A lone tryptophan sat on a strand of the target, the ribosomal protein uS11 of Listeria monocytogenes, where both chains of the starting antibody Fv met it.

Target sequence: MARKTNTRKRRVKKNIESGIAHIRSTFNNTIVMITDTHGNALAWSSAGSLGFKGSRKSTPFAAQMAAESAAKSAQEHGLKTLEVTVKGPGSGREAAIRALQAAGLEVTAIKDVTPVPHNGCRPPKRRRV

Starting design: VH: QVQLVQSGAEVKKPGASVKVSCKASGYSFLYFIIHWVRQAPGQGLEWMGRIFPRVDIIKYAPRLQDRVTMTRDTSTSTVYMELSSLRSEDTAVYYCARWFIVSLDYWGQGTTVTVSS VL: DVVMTQSPLSLPVTLGQPASISCKSSQSVEDEDGFKMLNWFQQRPGQSPRRLIYWISDRASGVPDRFSGSGSGTDFTLKISRVEAEDVGVYYCMQSTEDPYTFGQGTRLEIK

VH V102, VL F35 and VL W55 surrounded that tryptophan, W44, while the first two VH loops lay against nearby helices. Numbering is sequential along each chain, and binder residues are marked VH or VL. Every structure and outcome here came from computational prediction, not from laboratory measurement.

The first candidate changed Y to K at VH position 31 and F to I at VH position 52. The tyrosine had touched target E68, S69 and K72, and the phenylalanine target L50. Carrying both, the binder was predicted to attach far less firmly than the starting design, which remained the current lead. No reliable pose emerged, perhaps because one or both rings had anchored the binder.

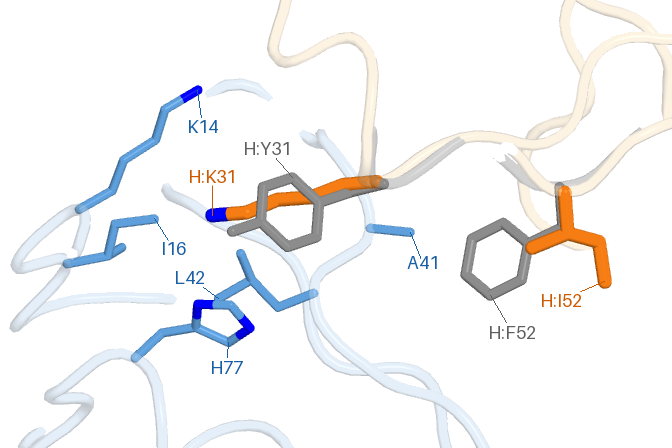
VH Y to K at 31 and F to I at 52, with the old binder overlaid on the new pose, old side chains gray, new ones orange, and target A41, L42 and H77 blue. Throughout, dashed lines are the polar contacts of just the one model drawn; the text counts only contacts that most of the models share.

Next came M to Y at VL position 37, where methionine grazed target W44. Given this substitution, the binder was expected to bind worse. The tyrosine did rest against W44, but the pose shifted and VH F100 lost target H77. The bulkier ring may have cost more elsewhere than it gained locally.

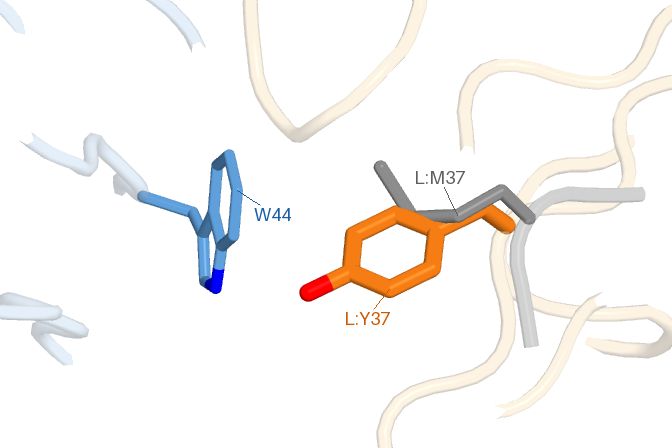
VL M to Y at 37, with target W44.

The third candidate changed I to L at VH position 57, which lay against target G51 and F52. With leucine introduced, the modelled complex was tighter, and this became the current lead. Leucine kept both contacts and added target L50, probably because branching farther from the backbone suited this nonpolar patch.

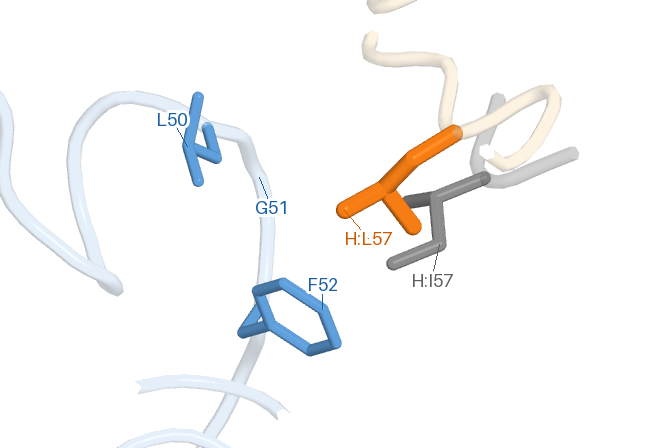
VH I to L at 57, with target L50, G51 and F52.

In VL, D to Q at position 33 accompanied F to L at position 35. The aspartate had brushed target R24, and the phenylalanine had covered target I31. Carrying these, the binder was predicted to hold far less firmly. Its placement became uncertain; losing a negative charge near arginine, a broad ring, or both could have been responsible.

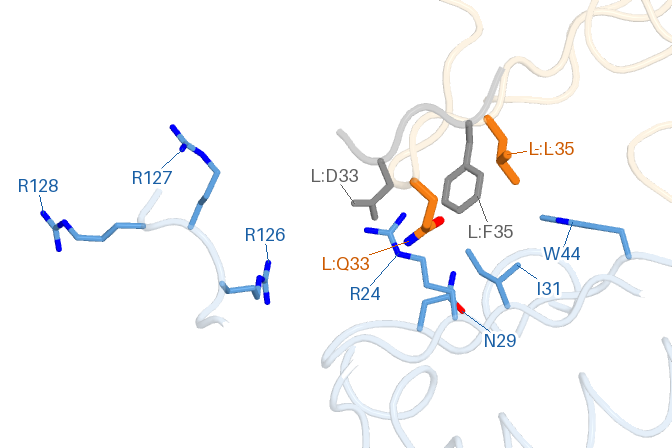
VL D to Q at 33 and F to L at 35, with target R24, N29, I31 and W44.

The fifth candidate paired R to K at VH position 54 with D to S at VL position 31. The arginine had lain on target M65 and formed a salt bridge with E68; the aspartate had no steady partner. Given both, the binder was expected to bind worse. Lysine kept the bridge but lost M65, and serine found no lasting contact, suggesting that arginine offered useful packing as well as charge.

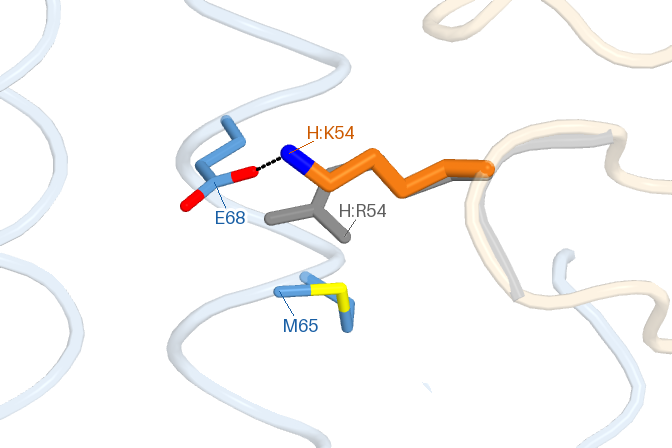
VH R to K at 54, with target M65 and E68.

In VH, F to M at position 52 came with F to Y at position 100. The first ring had touched target L50 and M65, the second S73 and H77. With these introduced, the computed complex was weaker. Methionine kept only L50, while tyrosine lost H77 and hydrogen-bonded to the target L42 backbone. That bond apparently did not repay the packing lost as the pose moved.

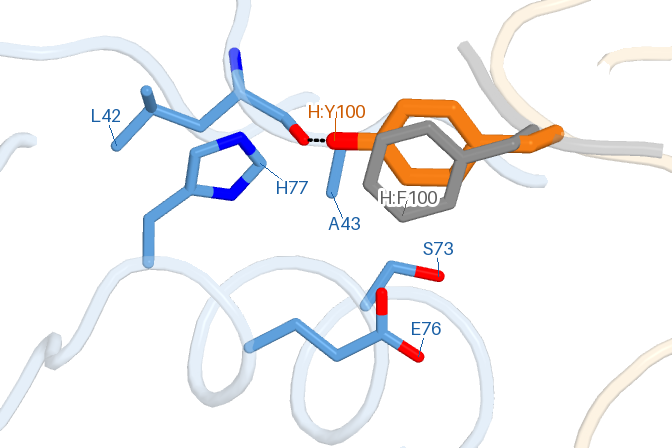
VH F to Y at 100, with target L42, S73 and H77.

The seventh candidate changed L to I at VH position 57, beside target L50, G51 and F52, and I to P at VH position 101, beside target A41, L42 and A43. Carrying both, the binder was predicted to attach far less firmly, and no dependable pose remained. The starting design had tolerated isoleucine at 57, so proline, which constrains the backbone, was the likelier cause.

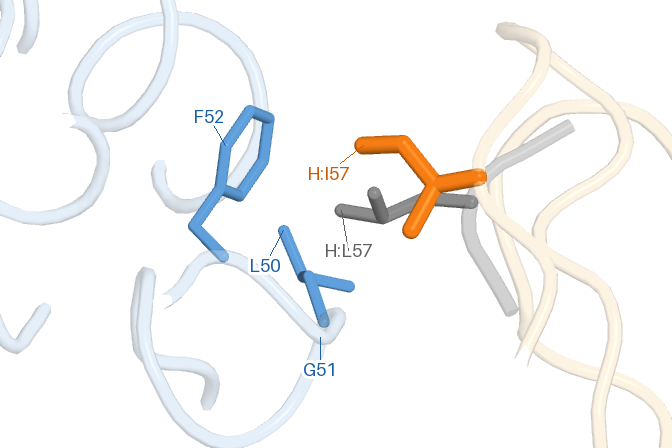
VH L to I at 57, with target L50, G51 and F52.

Another VH pair changed V to W at position 55, against target F61, and L to T at position 57, against target L50 through F52. Given these, the binder was expected to bind far worse. It could not be placed with confidence. Tryptophan may have crowded the helix, or the smaller, polar threonine may have covered its patch poorly.

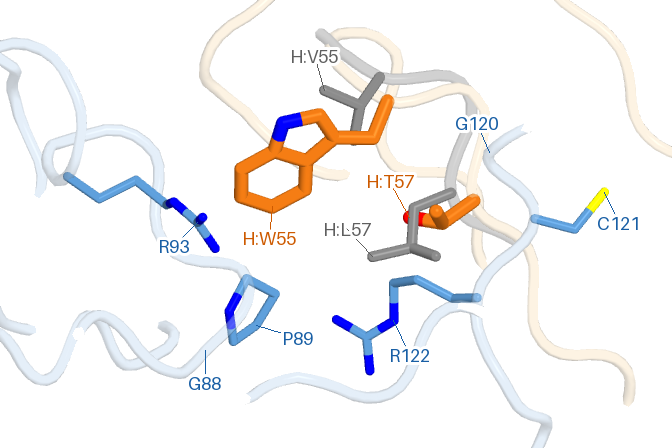
VH V to W at 55 and L to T at 57, with the old binder overlaid on the new pose and target P89, R93 and R122.

The ninth candidate combined L to I at VH position 57 with I to L at VH position 101. The old residues had covered target L50 through F52 and A41 through L42 to A43, respectively. With both introduced, the modelled complex was about as tight, and the current lead stayed. Position 57 lost L50 while position 101 gained target W44, so the effects may have cancelled.

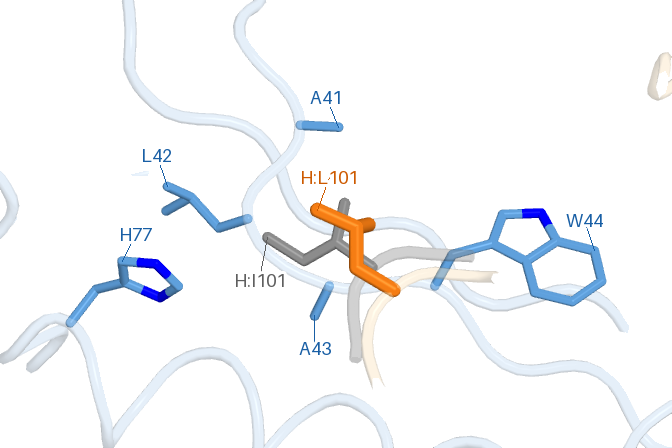
VH I to L at 101, with target A41, L42, A43 and W44.

Then came R to L at VH position 50, where arginine hydrogen-bonded to the target S49 backbone. Carrying this single substitution, the binder was predicted to attach far less firmly. No trustworthy pose was found, suggesting that this position needed a side chain able to reach the target backbone and donate a hydrogen bond.

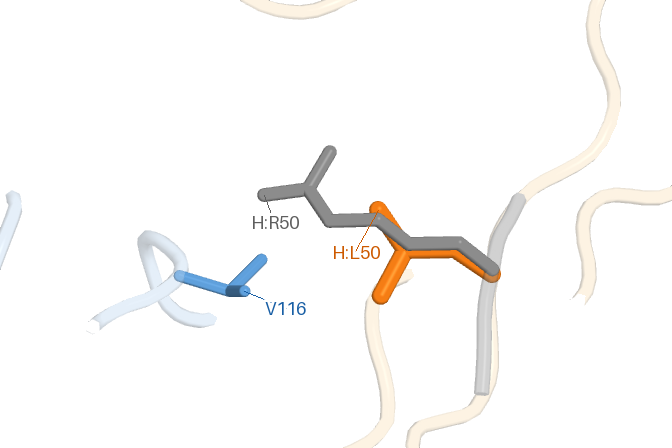
VH R to L at 50, with the old binder overlaid on the new pose and target V116.

The eleventh candidate changed F to Q at VL position 35 and W to E at VL position 55. The phenylalanine had touched target I31, and the tryptophan target M33, A41 and W44. Given both, the binder was expected to bind far worse. It had no convincing pose, plausibly because polar side chains matched this greasy strand surface poorly.

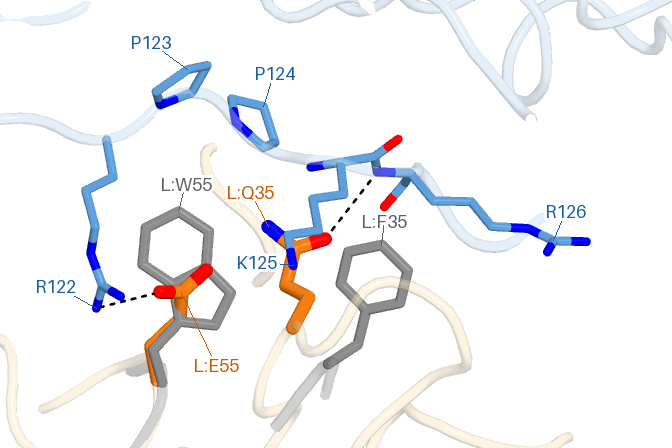
VL F to Q at 35 and W to E at 55, with the old binder overlaid on the new pose and target R122 through R126.

Next, I to Q at VH position 33 joined D to Y at VL position 31. The isoleucine had rested on target L50, while the aspartate lacked a stable contact. With these introduced, the predicted complex was far tighter, and it became the current lead. Glutamine kept L50 and hydrogen-bonded to the target S49 backbone. Tyrosine lay against target I31 and W44 and hydrogen-bonded to N29 and S46. The pose also shifted, bringing VH W99 against the target. Combining packing with hydrogen bonds probably helped, though neither substitution was tested alone.

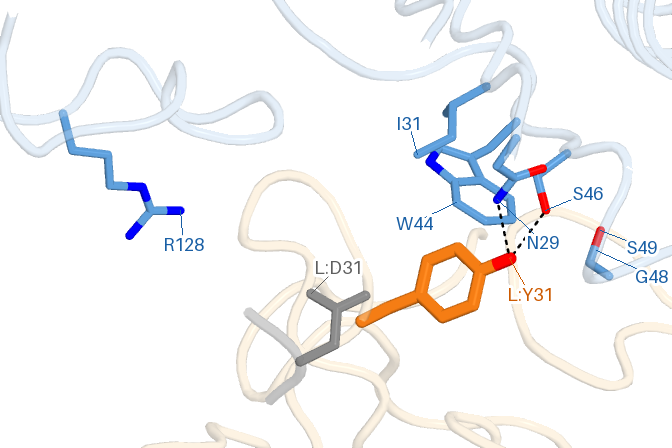
VL D to Y at 31, with target N29, I31, W44 and S46.

The thirteenth candidate changed L to Y at VH position 57, on target L50 through F52, and R to H at VH position 98, which formed a salt bridge with target E76. Carrying both, the binder was predicted to hold far less firmly, and its pose was unresolved. Tyrosine may have been too large, or the shorter, mostly neutral histidine may have broken the bridge.

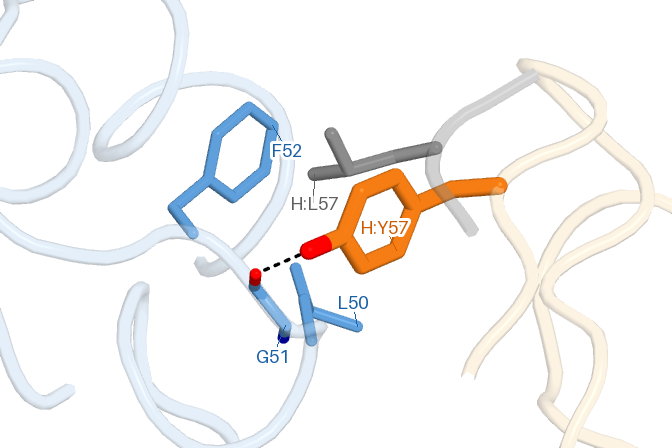
VH L to Y at 57, with target L50, G51 and F52.

In VH, R to Y at position 50 accompanied F to V at position 100. The arginine had bonded to the target S49 backbone, and the phenylalanine had touched target S73 and H77. Given these, the binder was expected to bind better, and it became the current lead. Tyrosine lay on target L50 and G51 and hydrogen-bonded to the G51 backbone, while valine only grazed S73. Unlike leucine earlier, tyrosine preserved a backbone bond, which with its packing may explain the gain, although the two substitutions were not separated.

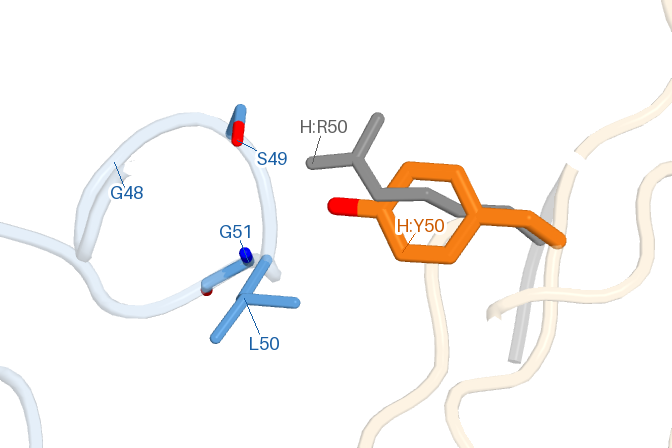
VH R to Y at 50, with target S49, L50 and G51.

That candidate was the best overall, with a confidently modelled interface and far better predicted binding than the start. It carried VH Q33, Y50, L57 and V100, together with VL Y31.

Final design: VH: QVQLVQSGAEVKKPGASVKVSCKASGYSFLYFQIHWVRQAPGQGLEWMGYIFPRVDLIKYAPRLQDRVTMTRDTSTSTVYMELSSLRSEDTAVYYCARWVIVSLDYWGQGTTVTVSS VL: DVVMTQSPLSLPVTLGQPASISCKSSQSVEYEDGFKMLNWFQQRPGQSPRRLIYWISDRASGVPDRFSGSGSGTDFTLKISRVEAEDVGVYYCMQSTEDPYTFGQGTRLEIK

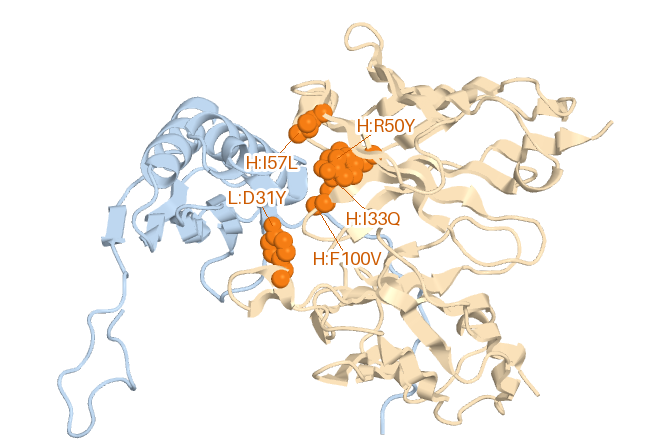
The final complex, with the target pale blue, the binder pale orange and side chains differing from the start as orange spheres.

Against this target, the predictions favored aromatic rings at VL 31, 35 and 55 around target I31, M33 and W44, supported by aliphatic residues at VH 101 and 102. Along target S49 through F52, they favored hydrogen-bond donors at VH 33 and 50 and leucine at VH 57. On the helical face, the preferred designs kept rings at VH 31, 32 and 52, valine at VH 55, and arginines at VH 54 and 98 opposite target E68 and E76. The predictions argued directly against leucine at VH 50 and tyrosine at VL 37. Less certainly, because the substitutions came in pairs, they argued against proline at VH 101, large rings at VH 55 or 57, and polar replacements for the VL rings around target W44.